Engineer: What surface of the target does this binder cover?

Analyst: A largely helical face of prefoldin subunit 4 from Miridae, mixing acidic, basic and hydrophobic side chains. Every structure and binding effect here is computed, not measured.

Engineer: The target sequence is: MTTIKSPEGDTEVNVLLEDQKKINRFARLHAKNDEISQEINDKKNELKNLDDAIDEMELMDDDEEVPFVVGESHIFETAATAKENIENIKKKVLDSIGDLQKTIDEQNAEMSNLKAELYAKFGNNINLEKED

The starting antibody Fv is: VH: QVQLQQSDAELVKPGASVKISCKASGYTFTDHLMHWAKQKPEQGLEWIGYIAPLKGKTKYNEKFKGKATLTADKSSSTAYMQLNSLTSEDSAVYFCKRGYLEHWGQGTTLTVSS VL: DIQMTQSPASLSVSVGETVTITCRASENIYKDVAWYQQKQGKSPQLLVYAASILEDGVPSRFSGSGSGTQYSLKINSLQSEDFGSYYCQHYLGSPLTFGGGTRLEIK

In silico complex, binder last:
Amino acid sequence: MTTIKSPEGDTEVNVLLEDQKKINRFARLHAKNDEISQEINDKKNELKNLDDAIDEMELMDDDEEVPFVVGESHIFETAATAKENIENIKKKVLDSIGDLQKTIDEQNAEMSNLKAELYAKFGNNINLEKED
Amino acid sequence: QVQLQQSDAELVKPGASVKISCKASGYTFTDHLMHWAKQKPEQGLEWIGYIAPLKGKTKYNEKFKGKATLTADKSSSTAYMQLNSLTSEDSAVYFCKRGYLEHWGQGTTLTVSS
Amino acid sequence: DIQMTQSPASLSVSVGETVTITCRASENIYKDVAWYQQKQGKSPQLLVYAASILEDGVPSRFSGSGSGTQYSLKINSLQSEDFGSYYCQHYLGSPLTFGGGTRLEIK
Repeated sequence: MTTIKSPEGDTEVNVLLEDQKKINRFARLHAKNDEISQEINDKKNELKNLDDAIDEMELMDDDEEVPFVVGESHIFETAATAKENIENIKKKVLDSIGDLQKTIDEQNAEMSNLKAELYAKFGNNINLEKED
Repeated sequence: QVQLQQSDAELVKPGASVKISCKASGYTFTDHLMHWAKQKPEQGLEWIGYIAPLKGKTKYNEKFKGKATLTADKSSSTAYMQLNSLTSEDSAVYFCKRGYLEHWGQGTTLTVSS
Repeated sequence: DIQMTQSPASLSVSVGETVTITCRASENIYKDVAWYQQKQGKSPQLLVYAASILEDGVPSRFSGSGSGTQYSLKINSLQSEDFGSYYCQHYLGSPLTFGGGTRLEIK
């Protein structure tokens, strides 16, 4: 059994194994949130690049051909077909952002619950506001 | 940093024509569409059309065909909108806008008055 | 052409209230919706794109949602700097269309 001493000189508060597991879980969720937030930002930048690519396709006539790389091969597609392909990629990126946002929301809800439980038991003897 | 600088406000008589300019800087002018929009105080924004500066391709809202003519000068990185046969219904603020989402010009107020 | 029907046309509210502005498209627009804020005498400024993606630097009290033909902009805990006009826009494809706008005024 691990104990935490109060800075005000109050009775020691016992730290159970379950309490330590909650502290560790909170820290892991916090680190995962940071990673997912960065991935979301990267995908937001990808969306803006895809919208710019759609702009570039609008600069061309619909039947104008553009080079397209598929593996090691170079093929030519019309600007209209390239736009459709870019739109499909955009939909996949949007779906991915949605899934990542849902994961962050679930993790934030669990972190909020853990924070409430740990502060209720330990008060000011713990600090869960630390980044990283 | 992207900037779109539009020409100064215009006061013109009915029946005249006006040419509004939009000078682009901070990006490669020919890599993006230039859109134009109209805003009247009691009405919202209306899309007029776009020009693709690289080849001069244009597309217009049907409501503005014959009213608006869009051109671009690649050497000066400037887009232009000419409005013909002006009436009081053409009094509005006109915006240029790069691409679909971002970067609006500051607007050009057109007042058509006798 | 796609029509965007925005409501309400005007709204009088107090600081701290929550506001929802809606836009209905005449057909499915696949989340190609942007929301703009416009202060009097200024050009529109992008708040949200792709229906729900917040533009960098926009406060988190703004949020967008929706799919298909129904889209919303929500402002939680309204601040004094949030008063002005708001527009939805269908952006990709042709033609571009805007909602009729919502004037948000202090009560």

HC and LC denote its heavy and light chains, each numbered sequentially. Pick the word for predicted binding with HC Lys55Thr + LC Asp32Phe + LC Ile53Gln: stronger or weaker?

Analyst: Much weaker. In the parent sequence, our best so far, HC Lys55 grazes target Leu59 and Glu64, LC Asp32 salt-bridges target Lys90 near Glu87, and LC Ile53 rests against target Lys44, Leu94 and Ile97. Losing that bridge and hydrophobic contact could both hurt, but the mutant has no reliable pose.

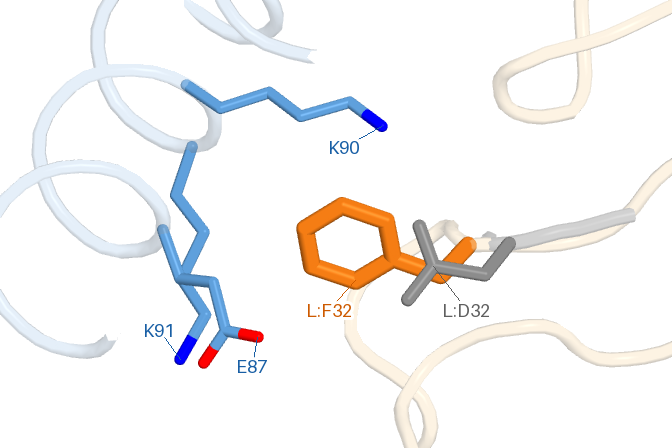
LC Asp32Phe near target Glu87, Lys90 and Lys91, with the old side chain gray, the new orange and target residues blue. In every panel, a dashed line is a polar contact in that particular model; only those that persist from model to model count as bonds in the text.

Engineer: Predicted verdict on HC Lys55Asn + LC Ala50Ile + LC Leu92Ile?

Analyst: Severely detrimental. LC Ala50 normally meets target Leu94, and LC Leu92 meets target Ile54 and Lys90. Beta-branched isoleucines may fit poorly, but the model cannot place this mutant confidently or single out a mutation.

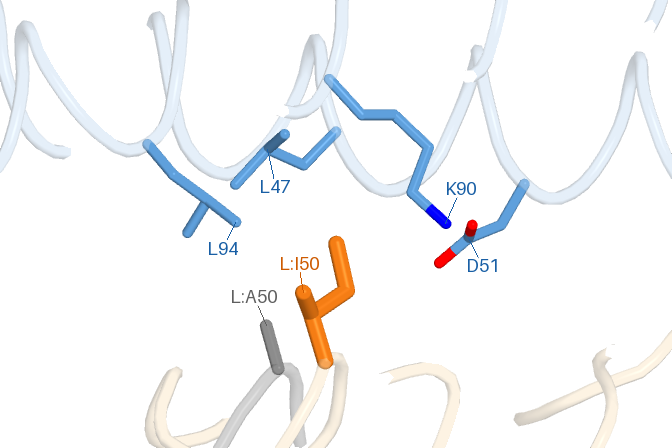
LC Ala50Ile near target Leu47, Asp51, Lys90 and Leu94.

Engineer: Is LC Glu55Lys expected to bind worse than the parent sequence?

Analyst: Yes, worse. LC Glu55 forms a salt bridge with target Lys48. No dependable pose emerges, but reversing the charge presumably turns attraction into repulsion.

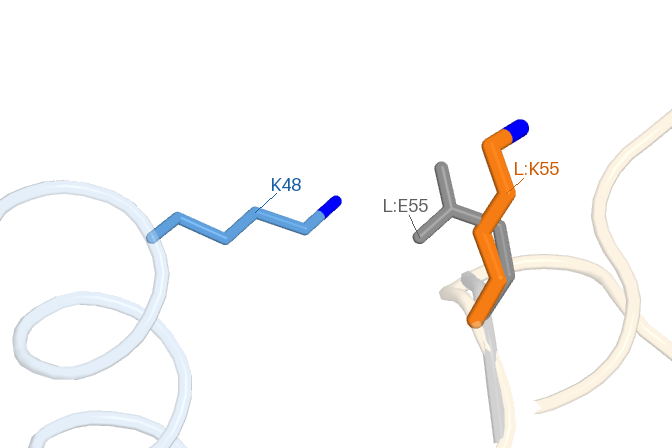
LC Glu55Lys, overlaid on the earlier pose, with target Lys48.

Engineer: How does HC Tyr100Arg look for binding?

Analyst: Promising: predicted binding improves. In CDR-H3, tyrosine lies against target Asp55, whereas arginine salt-bridges both Asp55 and Glu58. That apparently outweighs nearby target Lys83 and Lys90, and the loss of HC Lys57's backbone hydrogen bonds and HC Glu102's bridge to target Lys48. This becomes the parent sequence.

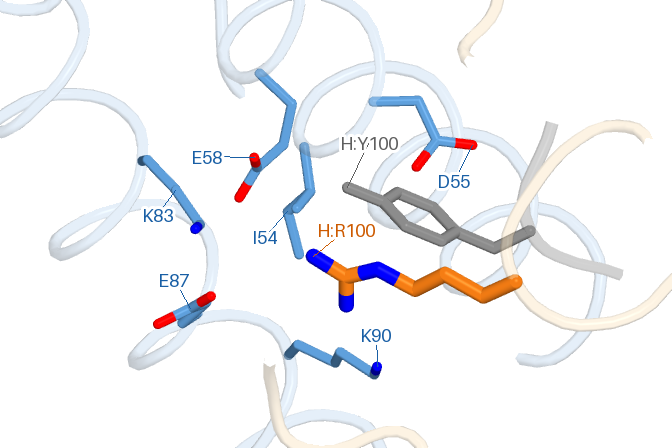
HC Tyr100Arg with target Ile54, Asp55, Glu58, Lys83, Glu87 and Lys90.

Engineer: Can you tell me whether LC Ala50Leu + LC Ile53Pro improves or worsens binding?

Analyst: It is predicted to worsen it. In CDR-L2, Ala50 now only brushes target Leu94, while Ile53 contacts target Lys44. Leucine adds bulk and proline constrains the backbone; either could disturb the loop, though the mutant's pose is too uncertain to tell.

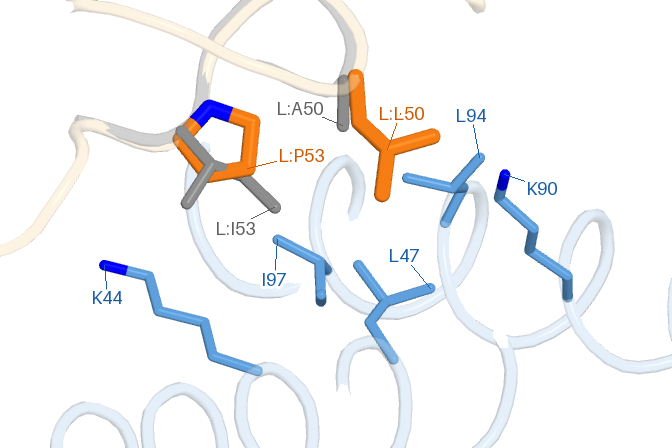
LC Ala50Leu + LC Ile53Pro, overlaid on the earlier pose, with target Lys44, Leu47, Lys90, Leu94 and Ile97.

Engineer: Stronger or weaker with HC Lys55Tyr + LC Ala50Trp?

Analyst: Weaker, in the model. Tryptophan reaches target Lys90 and Leu94, but tyrosine finds no lasting partner where lysine bridged target Asp61 and Glu64. The binder shifts, and HC Lys57 loses its bridge to target Asp62.

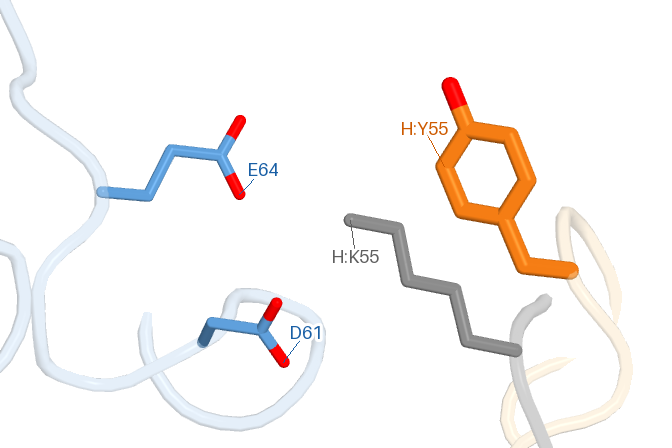
HC Lys55Tyr with target Asp61 and Glu64.

Engineer: Verdict on LC Lys31Tyr?

Analyst: Neutral, as computed. Lysine has no consistent contact here, and tyrosine settles against target Leu94. The added packing brings no clear benefit, so the parent sequence stays.

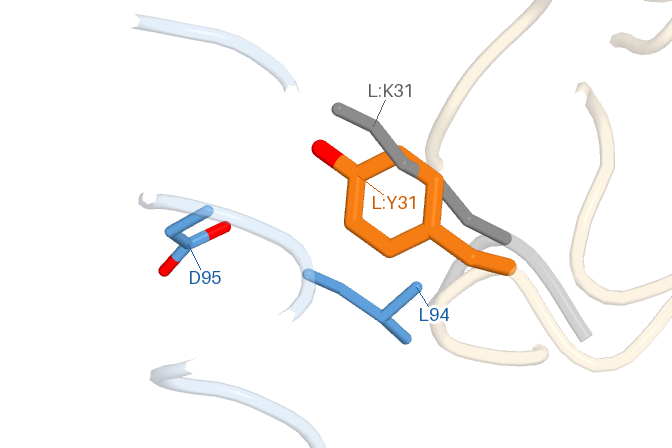
LC Lys31Tyr with target Leu94 and Asp95.

Engineer: Is HC Asp31Phe + HC Lys55Tyr a worse binder than the parent sequence?

Analyst: No, it is predicted to be equivalent, and is not kept. HC Asp31 only skims target Glu56 and Leu59, and neither new ring holds a contact as the pose moves. HC Lys55's bridges therefore seem dispensable, which casts suspicion on LC Ala50Trp in the earlier pair.

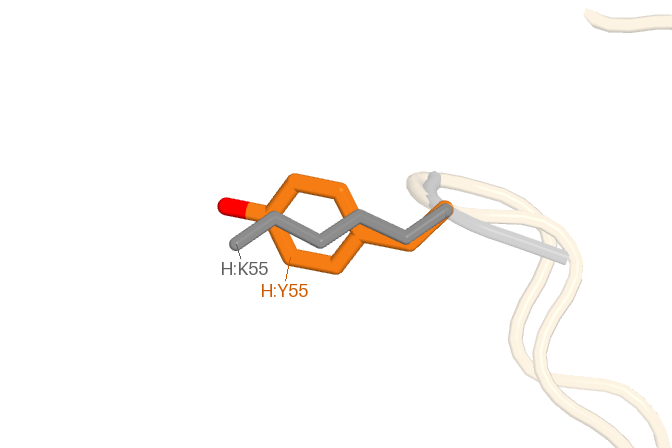
HC Lys55Tyr, with the old binder overlaid on the new pose and no target residue close enough to draw.

Engineer: How does HC Lys57Arg look?

Analyst: Unremarkable, with modelled binding about unchanged. A bridge to target Asp62 gives way to one with Glu64, plus packing on Leu59, while HC Tyr50 loses its hydrogen bond to target Glu58. It seems an even trade, and lysine stays.

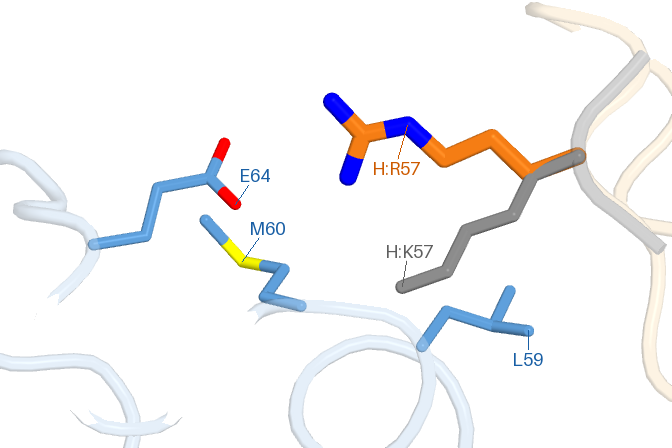
HC Lys57Arg with target Leu59, Met60 and Glu64, the old binder overlaid on the new pose.

Engineer: Does HC Tyr50Arg improve or worsen binding?

Analyst: The prediction is that it improves it. This CDR-H2 tyrosine hydrogen-bonds to target Glu58; arginine instead salt-bridges Asp55 and lies along Glu58 and Leu59. The pose shifts, and HC His35 also hydrogen-bonds to target Asp55. A long cationic side chain seems well suited to this acidic patch, and it joins the parent sequence.

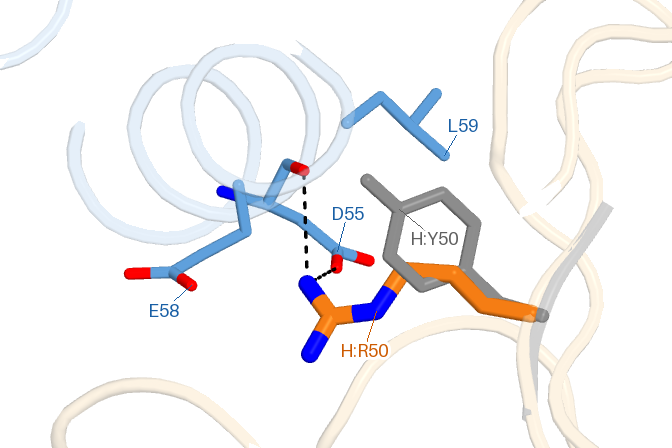
HC Tyr50Arg with target Asp55, Glu58 and Leu59, the old binder overlaid on the new pose.

Engineer: Which word fits HC Ala52Asp + HC Arg100Val, stronger or weaker?

Analyst: Stronger, by prediction, so both carry forward. HC residue 52 hardly reaches target Leu59 either way. Valine gives up arginine's current bridge to target Asp51 but still contacts Asp55, and removes a positive charge near target Lys90. LC Leu92 gains packing on target Asp51 and Ile54. Perhaps HC Arg50 makes a second arginine unnecessary, though neither mutation is isolated.

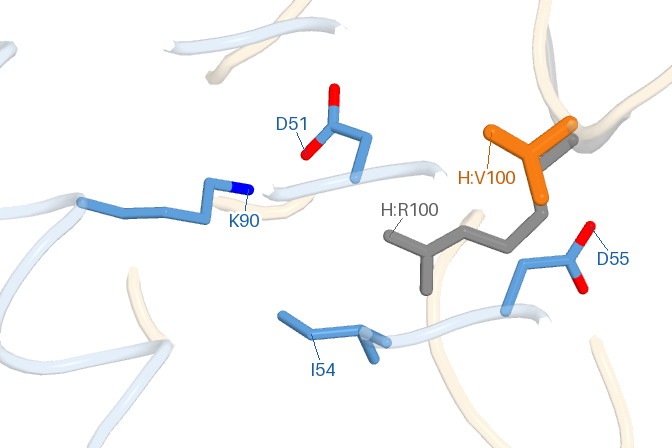
HC Arg100Val with target Asp51, Ile54, Asp55 and Lys90.

Engineer: Your verdict on HC His32Tyr + HC Leu33Asn + HC Arg50Trp?

Analyst: Heavily detrimental to predicted binding. Tyrosine packs against target Asp52, which histidine scarcely reaches, and asparagine adds hydrogen bonds to target Asp55. But tryptophan keeps only the contact with target Leu59, and the lost Asp55 salt bridge is my main suspect.

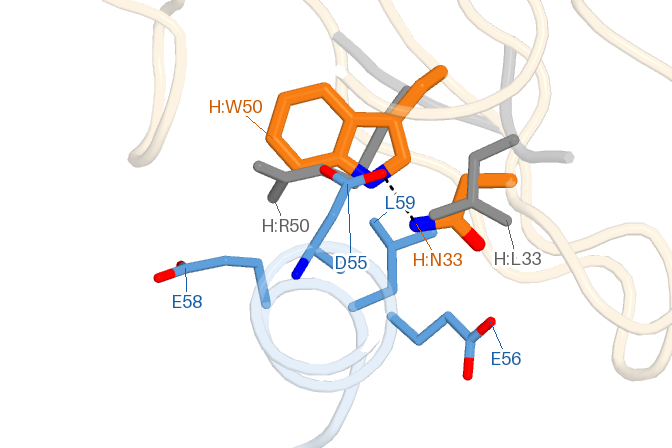
HC Leu33Asn + HC Arg50Trp with target Asp55, Glu56, Glu58 and Leu59.

Engineer: Does HC Leu33Asn + LC Asp32Asn + LC Tyr49Phe bind worse than the parent sequence?

Analyst: No, it is predicted to bind better, and becomes the parent sequence. HC Asn33 exchanges leucine's broader packing for hydrogen bonds to target Asp55's side chain and backbone. LC Asn32 hydrogen-bonds to target Glu87 and Lys90, giving up a salt bridge but removing a negative charge near target Asp51 and Glu87. Framework LC Phe49 retains contact with target Leu47 and Lys48. Both amides plausibly help, though the credit cannot be divided.

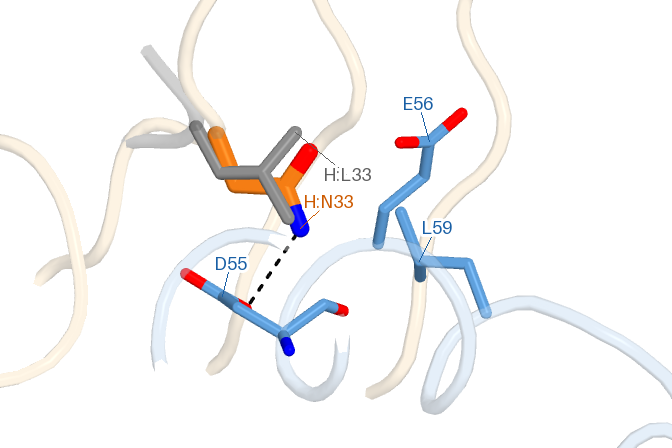
HC Leu33Asn with target Asp55, Glu56 and Leu59.

Engineer: How does binding look with HC Thr58Ala?

Analyst: Essentially unchanged in the model, so threonine stays. Both side chains sit at the fringe of target Leu59. Neighbouring HC Lys57 and Lys59 lose salt bridges, but the latter gains other contacts, perhaps compensating.

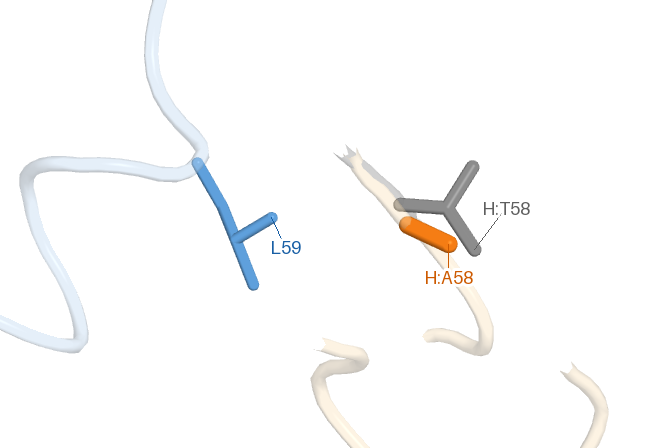
HC Thr58Ala with target Leu59.

Engineer: Can you say whether HC Asn33Phe + HC Arg50Tyr + HC Asp52Ala improves or worsens binding?

Analyst: It sharply worsens predicted binding. Phenylalanine covers target Asp55, Glu56 and Leu59 without hydrogen bonding, and tyrosine bonds to target Glu58 in place of the Asp55 bridge. HC residue 52 remains marginal. Stripping two polar partners from target Asp55 is the likely cost.

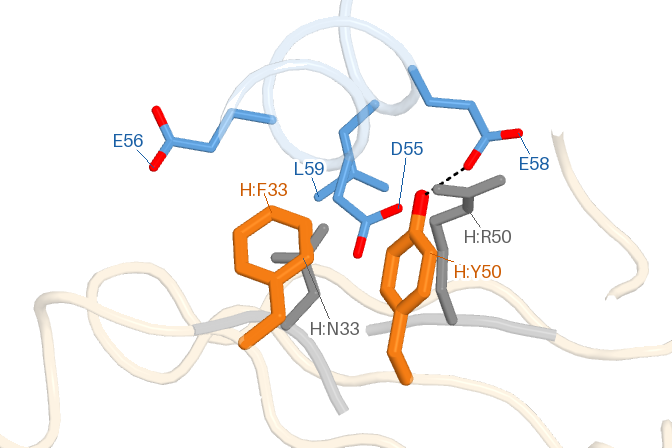
HC Asn33Phe + HC Arg50Tyr with target Asp55, Glu56, Glu58 and Leu59.

Engineer: Which design comes out best overall?

Analyst: The one carrying HC Leu33Asn + Tyr50Arg + Ala52Asp + Tyr100Val and LC Asp32Asn + Tyr49Phe. Its modelled interface is confident, and its predicted binding is far better than at the start.

Its sequence is: VH: QVQLQQSDAELVKPGASVKISCKASGYTFTDHNMHWAKQKPEQGLEWIGRIDPLKGKTKYNEKFKGKATLTADKSSSTAYMQLNSLTSEDSAVYFCKRGVLEHWGQGTTLTVSS VL: DIQMTQSPASLSVSVGETVTITCRASENIYKNVAWYQQKQGKSPQLLVFAASILEDGVPSRFSGSGSGTQYSLKINSLQSEDFGSYYCQHYLGSPLTFGGGTRLEIK

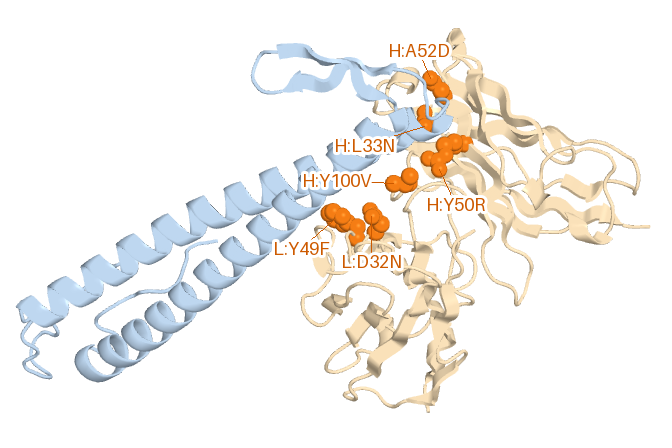
The final complex, with the target pale blue, the binder pale orange and side chains that differ from the start as orange spheres.

Engineer: So what does this target want from a binder?

Analyst: The predictions favor surrounding target Asp55 with a cation and hydrogen-bond donors: HC Arg50, Asn33 and His35, with compact Val100 alongside. HC Lys57 and Lys59 complement target Glu64 and Glu58. Target Lys48 calls for acids, LC Glu55 and HC Glu102, while neutral LC Asn32 suits the mixed charges of target Glu87 and Lys90. Hydrophobic LC Phe49, Ala50 and Ile53 cover target Leu47, Leu94 and Ile97.

They disfavor a positive charge at LC 55 and aromatics in place of HC Arg50. Enlarging LC Ala50 or replacing LC Ile53 also looks risky, although those mutations appear only in combinations.